Swaps in a helical minibinder against a fly cystatin-domain protein

The target was a cystatin domain-containing protein from the Muscinae, a subfamily of flies.

Target sequence: MKVWIFLGFCMAMAMASQPPISGGITSVRNLKEAEKELNASLAKLATGDGPRYRLVKIYSATRQVVAGRKSEIVADLVDNNGKTKKCNVTIWSRPWLPDGIEVTFRCDGEQKLTRKHSA

Starting binder, 91 residues: QSLPLKYFDELFDAFALSRRIARMLEKKRKGGKVSLKKIERLIKKADSMKNDTKEKVNQLPPSPAAYNLKMFIKILERQIIEHRKKLKELQ

Structure prediction before any mutation:
Amino acid sequence: MKVWIFLGFCMAMAMASQPPISGGITSVRNLKEAEKELNASLAKLATGDGPRYRLVKIYSATRQVVAGRKSEIVADLVDNNGKTKKCNVTIWSRPWLPDGIEVTFRCDGEQKLTRKHSA
Amino acid sequence: QSLPLKYFDELFDAFALSRRIARMLEKKRKGGKVSLKKIERLIKKADSMKNDTKEKVNQLPPSPAAYNLKMFIKILERQIIEHRKKLKELQ
Repeated sequence: MKVWIFLGFCMAMAMASQPPISGGITSVRNLKEAEKELNASLAKLATGDGPRYRLVKIYSATRQVVAGRKSEIVADLVDNNGKTKKCNVTIWSRPWLPDGIEVTFRCDGEQKLTRKHSA
Repeated sequence: QSLPLKYFDELFDAFALSRRIARMLEKKRKGGKVSLKKIERLIKKADSMKNDTKEKVNQLPPSPAAYNLKMFIKILERQIIEHRKKLKELQ
């Protein structure tokens, strides 16, 4: 295996394994955009088939343009019973489709929940 | 946030407008009270939003994200063409 392949592999692994930047302007702006996205989906679901969650705090988020936009958001959500739960929320946005926003909730101690809404 | 994500946000808004236009066209087709002049104005707005974003996306260096954004723009172009066709049929 050539040295070039090894160096390229190490660089890719280091970039892929780096944690999200925290505390910087880019980190704050990224969480602000994730907050806007998640709140928009929570509002849409609350006026539809549910669930009715309120966002308390976002711990981290990743967002990518792939076959649409895929966002993974780790956050505290509170339900209508006042119970706060830590959730991994995946939002897959394909806004050209009817009900093209797919939201999956993976909350601690609960079964996975998937819902869809329109753009 | 990165440029591909910013441009996706612009297209998201354009797709939301495009969906609103589709609902207005269907309501008018069913005999509802909808201004054809308003529908035409919204189609022009969606087309303008698409063109502005398309110009910016074409300036991106080649990447999977840039390729995907170009594909989303083609989808929006097809929707706008369909909206104009349906508007013409209602006039």

The site comprised a strand surface bearing target Arg63, Val65 and Arg69, the loop from Val66 to Gly68, a second loop containing Pro95 and Trp96, and the terminal Ala119. The binder met it with helices 1 and 3. All structures and effects described here were computed from models of the interface, and none was measured. Each candidate carried swaps in the binder and was compared with the parent, the best design up to that point.

The first candidate was p.Phe15Ile/p.Ala16Asp/p.Ala65Ile. Binder Phe15 had rested on target Pro95 and Trp96, Ala16 had met target Ala119, and Ala65 had grazed target Val65. The predicted effect was strongly negative, and no reliable binding arrangement emerged. Removing an aromatic ring and placing a charge at a nonpolar contact were both plausible causes.

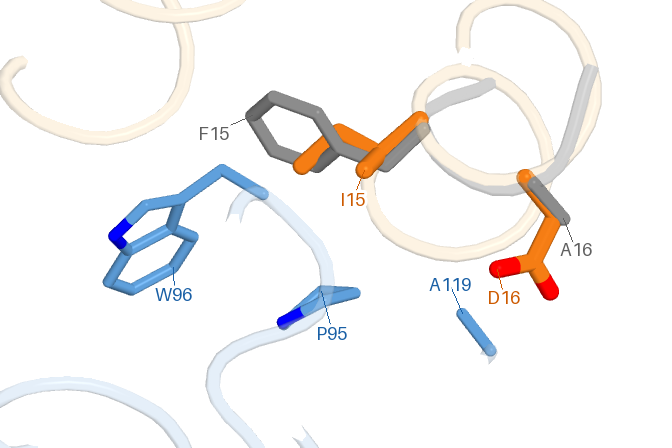
p.Phe15Ile and p.Ala16Asp laid onto the parent's pose near target Pro95, Trp96 and Ala119, with old side chains gray, new ones orange and target residues blue. Throughout, dashed lines are the polar contacts of just the one model drawn; the text goes by what most predictions agree on, which may be fewer bonds.

The swap p.Gln59Lys altered a helix 2 residue with no lasting target contact. The candidate ranked level with the parent and was not kept. Lysine also stayed clear of the target, so its charge probably had little to act on.

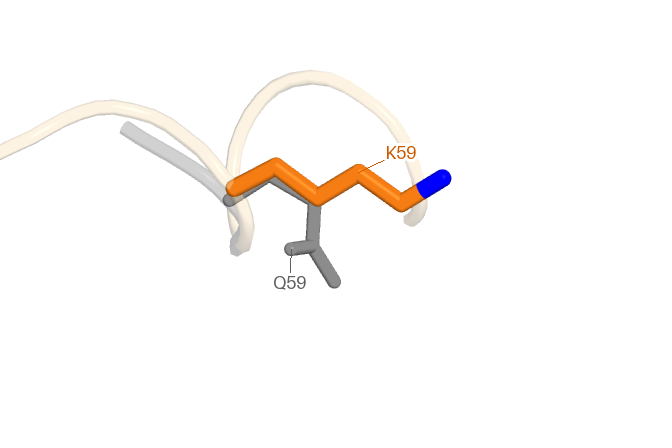
p.Gln59Lys, with no target residue near enough to draw.

In p.Ala16Leu, the helix 1 alanine lying against target Ala119 was enlarged. The calculation favored it, and it became the parent. Leucine kept that contact and probably covered more nonpolar surface. The gain came despite the loss of binder Gln1's packing on target Glu33, Asp9's salt bridge to target Arg63, and Arg19's hydrogen bond to the target Trp96 backbone.

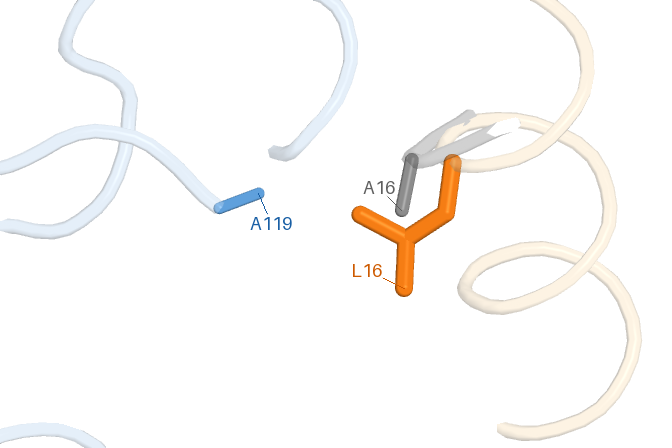
p.Ala16Leu beside target Ala119.

Binder Pro4, early in helix 1, had only brushed target Val65 before the swap p.Pro4Phe. This candidate ranked far lower. The ring merely skimmed target Gly23 and Val65, while binder Gln1 lost its hydrogen bond to target Arg63, and binder Asn68 and Leu69 came off target Val66 and Val65. The bulk may have disturbed the seating of both helices.

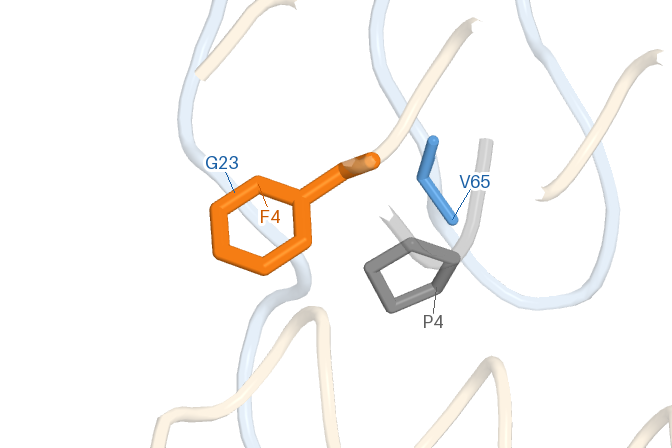
p.Pro4Phe near target Gly23 and Val65.

Next came p.Leu5Asp/p.Lys50Tyr/p.Phe72Gln. Binder Leu5 had lain across target Arg63, Gln64, Val65 and Arg69, Lys50 had made no lasting contact, and Phe72 in helix 3 had covered target Ala67, Gly68 and Trp96. The predicted effect was strongly positive, and all three swaps were carried forward.

Asp5 formed salt bridges with target Arg63 and Arg69, though it also lay near the like-charged target Glu33. Gln72 hydrogen-bonded to the backbone of target Val66 and Gly68 while still touching Trp96, and Tyr50 stayed off the target. Binder Gln1 and Asn68 lost hydrogen bonds, but binder Asp9 no longer sat near target Glu33. Supplying polar partners for the arginines and the loop backbone probably helped, although no swap could be credited alone.

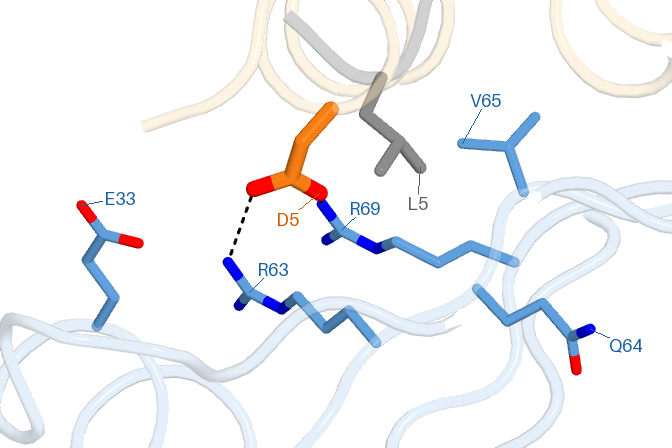
p.Leu5Asp among target Glu33, Arg63, Gln64, Val65 and Arg69.

The candidate p.Arg19Met/p.Gln72Arg/p.Ile75Val replaced the loop-bonding glutamine, an arginine that grazed target Leu97, Ser118 and Ala119, and an isoleucine resting on target Trp96. It was heavily disfavored by the calculation, which could not place it with confidence. Arginine may have been too long for the glutamine's niche, and valine would offer the tryptophan less cover.

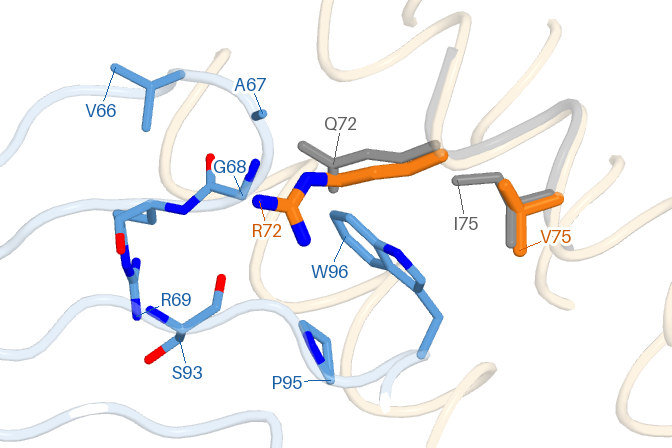
p.Gln72Arg and p.Ile75Val laid onto the parent's pose near target Val66 to Arg69, Pro95 and Trp96.

With p.Phe8Tyr, a hydroxyl was added to the helix 1 ring nestled against target Gly68, Arg69, Ser93 and Pro95. The result was expected to be a weaker binder. Tyrosine hydrogen-bonded to the side chain and backbone of target Ser93 but no longer packed against Pro95. The new bonds apparently did not repay the lost packing and the cost of taking a hydroxyl out of water.

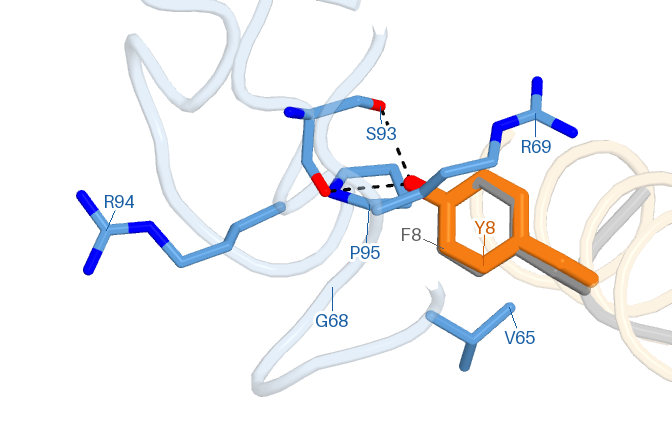
p.Phe8Tyr among target Val65, Gly68, Arg69, Ser93 and Pro95.

In p.Phe15Leu/p.Tyr67Phe/p.Gln72Leu, binder Phe15 had lain on target Pro95 and Trp96, Tyr67 had held no steady contact, and Gln72 had bonded to the target's loop backbone. The candidate ranked far below the parent. Leu15 scarcely reached the proline and tryptophan, Phe67 stayed unengaged, and Leu72 touched target Trp96 without the hydrogen bonds. Thinner packing and lost bonding could each have contributed.

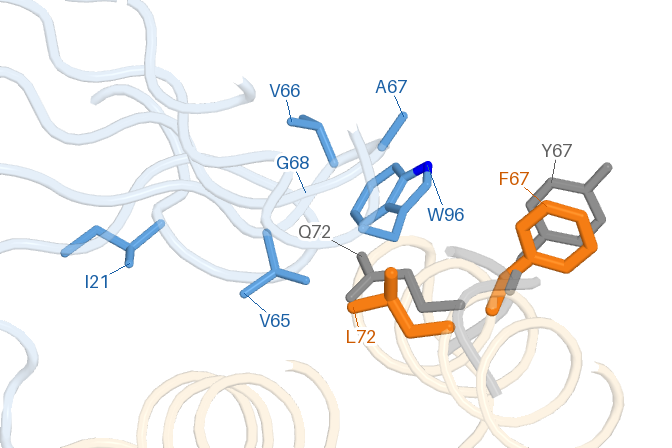
p.Gln72Leu and p.Tyr67Phe near target Ile21, Val65 to Gly68 and Trp96.

The swap p.Met24Leu changed a helix 1 residue outside the interface. Its predicted effect was neutral, and the parent stayed. Leucine likewise made no lasting contact, and added packing of binder Asp5 against target Arg63 brought no evident benefit.

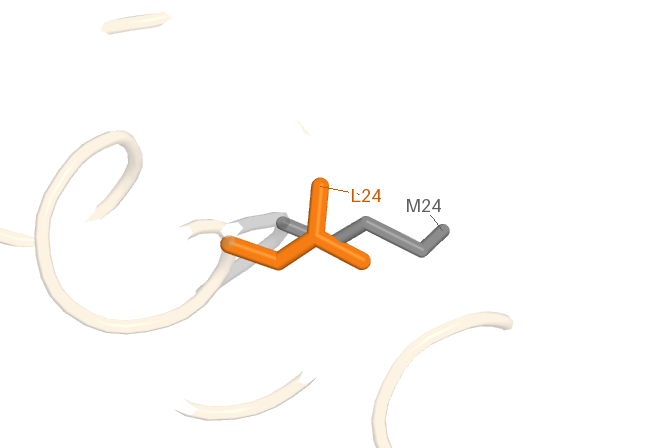
p.Met24Leu, with no target residue in drawing range.

For p.Arg19Tyr/p.Ile75Asp/p.Gln79Tyr, binder Arg19 had skirted the target's tail and Leu97, Ile75 had leaned on target Trp96, and Gln79 had just reached the same ring. The calculation strongly disfavored the combination and found no dependable pose. A carboxylate against the tryptophan was a likely liability, though the tyrosines could not be excluded.

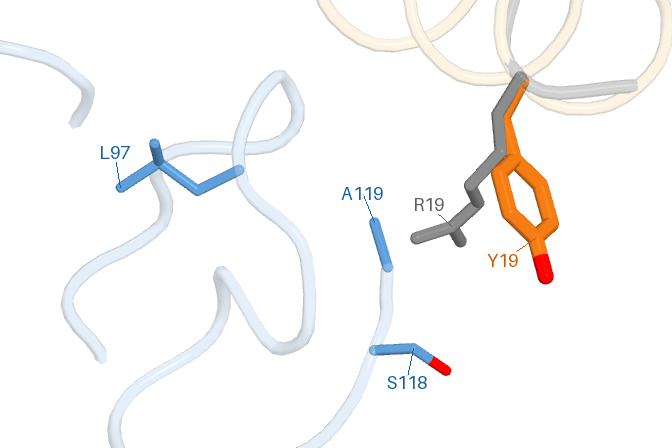
p.Arg19Tyr laid onto the parent's pose near target Leu97, Ser118 and Ala119.

The candidate p.Leu16Arg/p.Met49Leu/p.Gln72Met changed the leucine on target Ala119, a noncontacting helix 2 methionine, and the loop-bonding glutamine. It ranked lower. Arg16 still met target Ala119, Leu49 stayed away, and Met72 exchanged the hydrogen bonds for packing on target Pro95 and Trp96. Binder Phe12 gained contact with target Ser93 and binder Asn68 bonded to the target Val66 backbone, but binder Asp5 and Leu69 lost packing on target Arg69 and Val65. The gains seemingly fell short of the losses.

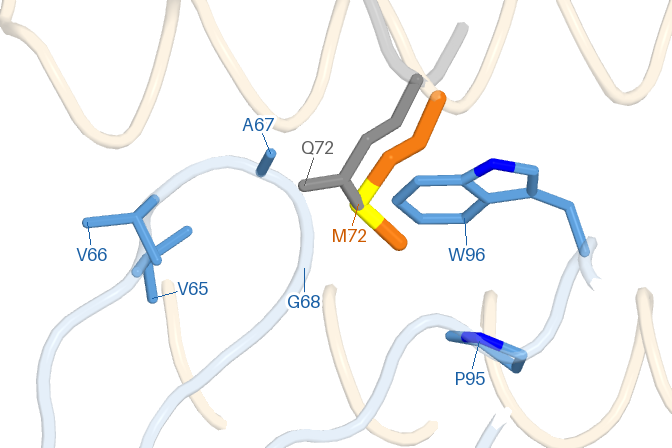
p.Gln72Met near target Val65 to Gly68, Pro95 and Trp96.

In p.Leu16Gly, the side chain covering target Ala119 was removed entirely. A much weaker binder was predicted. Glycine made no lasting contact, the binder shifted, and its Gln72 lost the hydrogen bond to the target Gly68 backbone. Leucine probably helped seat the whole interface, and glycine's flexibility may also have loosened helix 1.

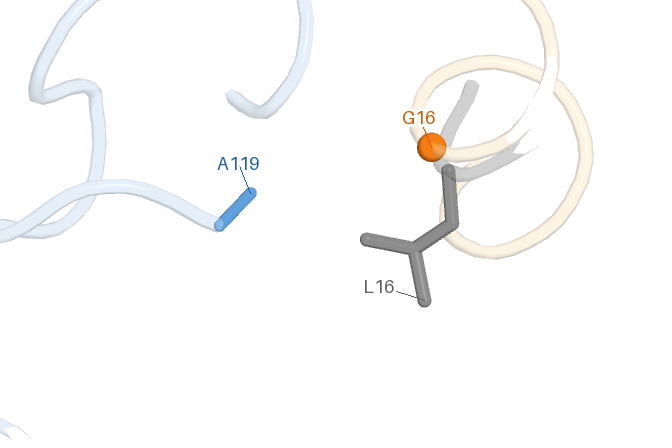
p.Leu16Gly beside target Ala119.

The combination p.Asp5Glu/p.Leu16Ala/p.Gln72Asp altered the binder's partners for the target arginines, Ala119 and the Val66 loop. Its predicted effect was sharply negative. Glu5 touched target Arg63 but formed no salt bridge, and Ala16 fell short of target Ala119. Asp72 kept target Trp96 and the bond to Gly68 but lost the bond to Val66. Reach may have mattered as much as charge, though these losses could not be separated.

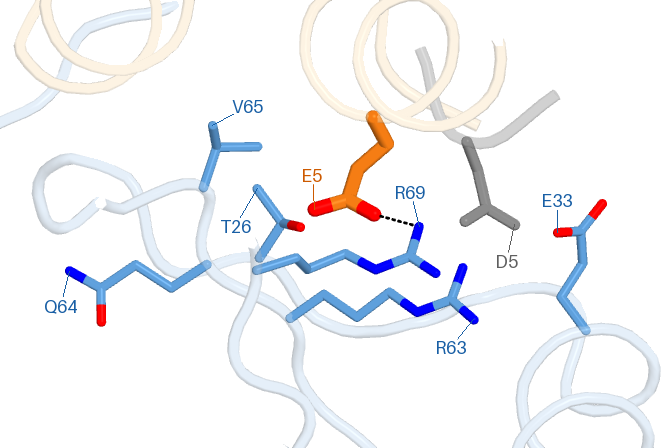
p.Asp5Glu among target Glu33, Arg63, Val65 and Arg69.

The swaps p.Ala66Val/p.Met71Lys/p.Glu77Lys all fell in helix 3, at residues without steady target contacts. The candidate ranked higher and became the parent. None of the new side chains engaged the target either, so the contacts did not explain the gain. An indirect effect on the helix or on overall charge was possible.

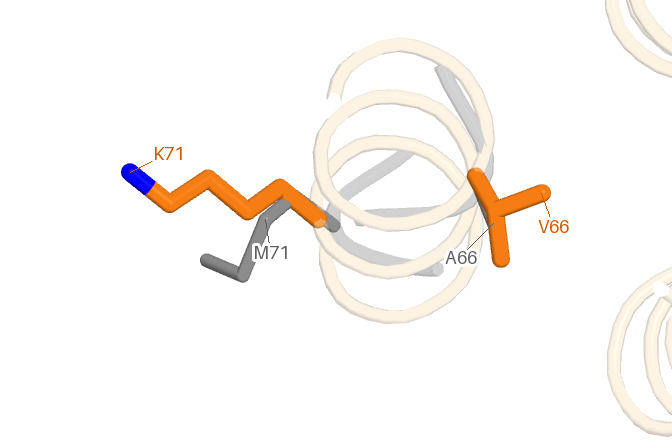
p.Met71Lys and p.Ala66Val, with no target residue close enough to show.

In p.Phe15Ile/p.Asn68Arg/p.Gln72Ser, binder Phe15 had covered target Pro95 and Trp96, Asn68 had rested on target Val66, and Gln72 had bonded to the loop backbone. The calculation was strongly against it, and the pose was uncertain. Isoleucine lacked a flat ring, serine was probably too short, and arginine may have crowded the loop.

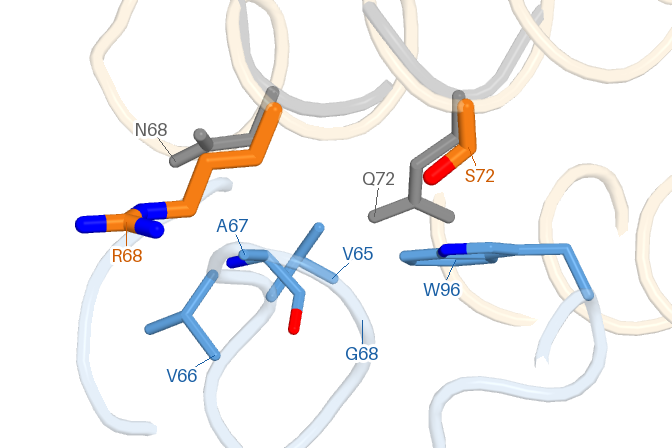
p.Gln72Ser and p.Asn68Arg laid onto the parent's pose near target Val65 to Gly68 and Trp96.

The candidate p.Asp9Glu/p.Phe12Asn/p.Arg19Lys worked along helix 1. Binder Asp9 had paired with target Arg69, Phe12 had spanned target Pro95, Ile101 and Ala119, and Arg19 in this parent lay against target Ala119 and bonded to its backbone. It ranked much lower. Glu9 preserved the salt bridge, but Asn12 retained only target Pro95, and Lys19 made only glancing contacts. Lost nonpolar coverage and looser hold on the target's tail were the likely costs.

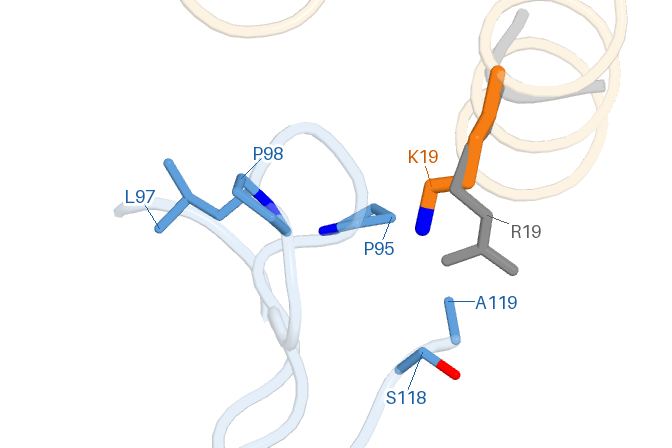
p.Arg19Lys near target Pro95, Leu97, Ser118 and Ala119.

Before p.Gln1Lys/p.Arg19Lys/p.Ala65Ile, binder Gln1 touched target Glu33, Arg19 held target Ala119, and Ala65 sat against target Val65. The predicted effect was large and negative. Lys1 gained a salt bridge to target Glu33 but approached the positive Arg63, Lys19 switched to the backbone of target Pro95 and Leu97, and Ile65 stayed on target Val65. Binder Gln72 lost its loop hydrogen bonds and binder Asp9 neared target Glu33, suggesting that the new bonds came at the expense of the overall fit.

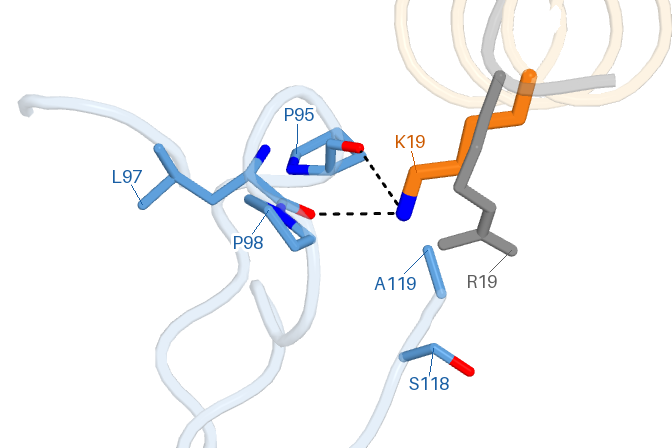
p.Arg19Lys near target Pro95, Leu97, Pro98 and Ala119.

With p.Gln1Tyr/p.Pro4Val/p.Asn68Val, the replaced residues had touched target Glu33, Val65 (faintly) and Val66, respectively. This candidate was expected to be a far weaker binder. Tyr1 only brushed target Arg29 and Arg63, both new valines packed on target Val65, and binder Val68 also kept target Val66. However, binder Gln72 lost its bond to the target Val66 backbone, and binder Asp9 lay near target Glu33. The extra nonpolar contact apparently did not compensate.

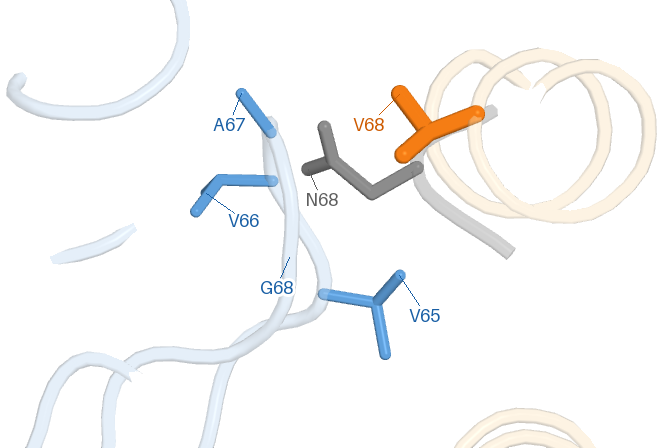
p.Asn68Val beside target Val65, Val66, Ala67 and Gly68.

The swap p.Gln79Phe replaced a helix 3 residue at the fringe of target Trp96. The calculation showed no clear preference, and the parent was retained. Phenylalanine did pack on the tryptophan, but contact at this edge seemed to add little.

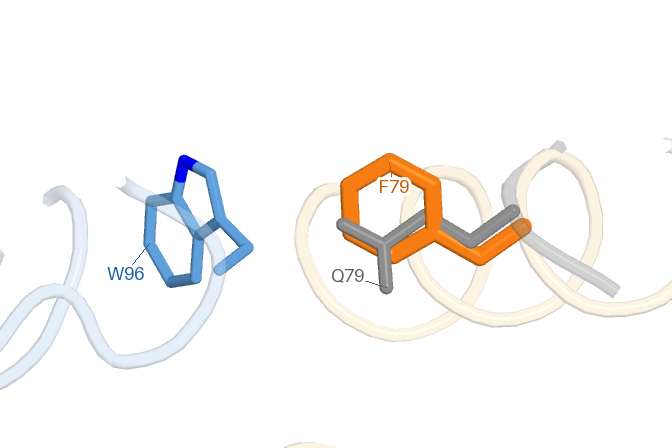
p.Gln79Phe beside target Trp96.

The best design overall was p.Leu5Asp/p.Ala16Leu/p.Lys50Tyr/p.Ala66Val/p.Met71Lys/p.Phe72Gln/p.Glu77Lys. It ranked far above the start, and its interface was predicted with confidence.

Final sequence: QSLPDKYFDELFDAFLLSRRIARMLEKKRKGGKVSLKKIERLIKKADSMYNDTKEKVNQLPPSPAVYNLKKQIKILKRQIIEHRKKLKELQ

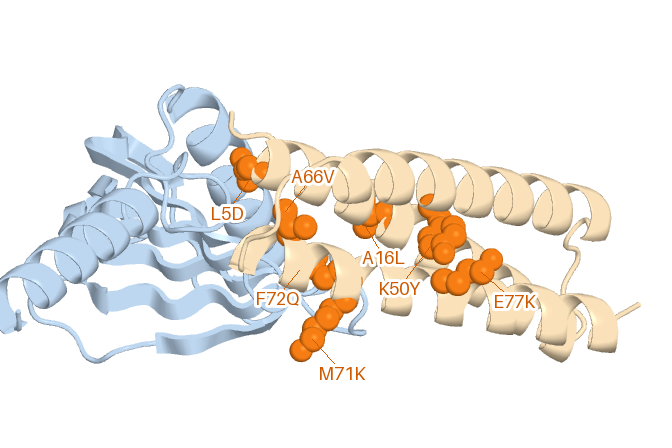
The final complex, with the target pale blue, the binder pale orange and side chains differing from the start as orange spheres.

The predictions favored a nonpolar core flanked by well-placed polar groups. Binder Phe8, Phe12, Phe15 and Ile75 covered the target surface around Pro95 and Trp96, Leu16 covered target Ala119, and Ala65, Asn68 and Leu69 met target Val65 and Val66. Single swaps supported phenylalanine over tyrosine at binder position 8, and leucine over alanine or glycine at 16. With less certainty, since the evidence came from combined swaps, the predictions favored short acids at binder positions 5 and 9 facing the target arginines, glutamine at 72 for the backbone of target Val66 and Gly68, and arginine at 19 for target Ala119.

The calculations argued against a bulky ring at binder position 4, and against combinations that shrank the side chains at 12, 15 or 75 or gave up Gln72's hydrogen bonds. An added bond or contact was not enough to be favored when the existing fit was disturbed.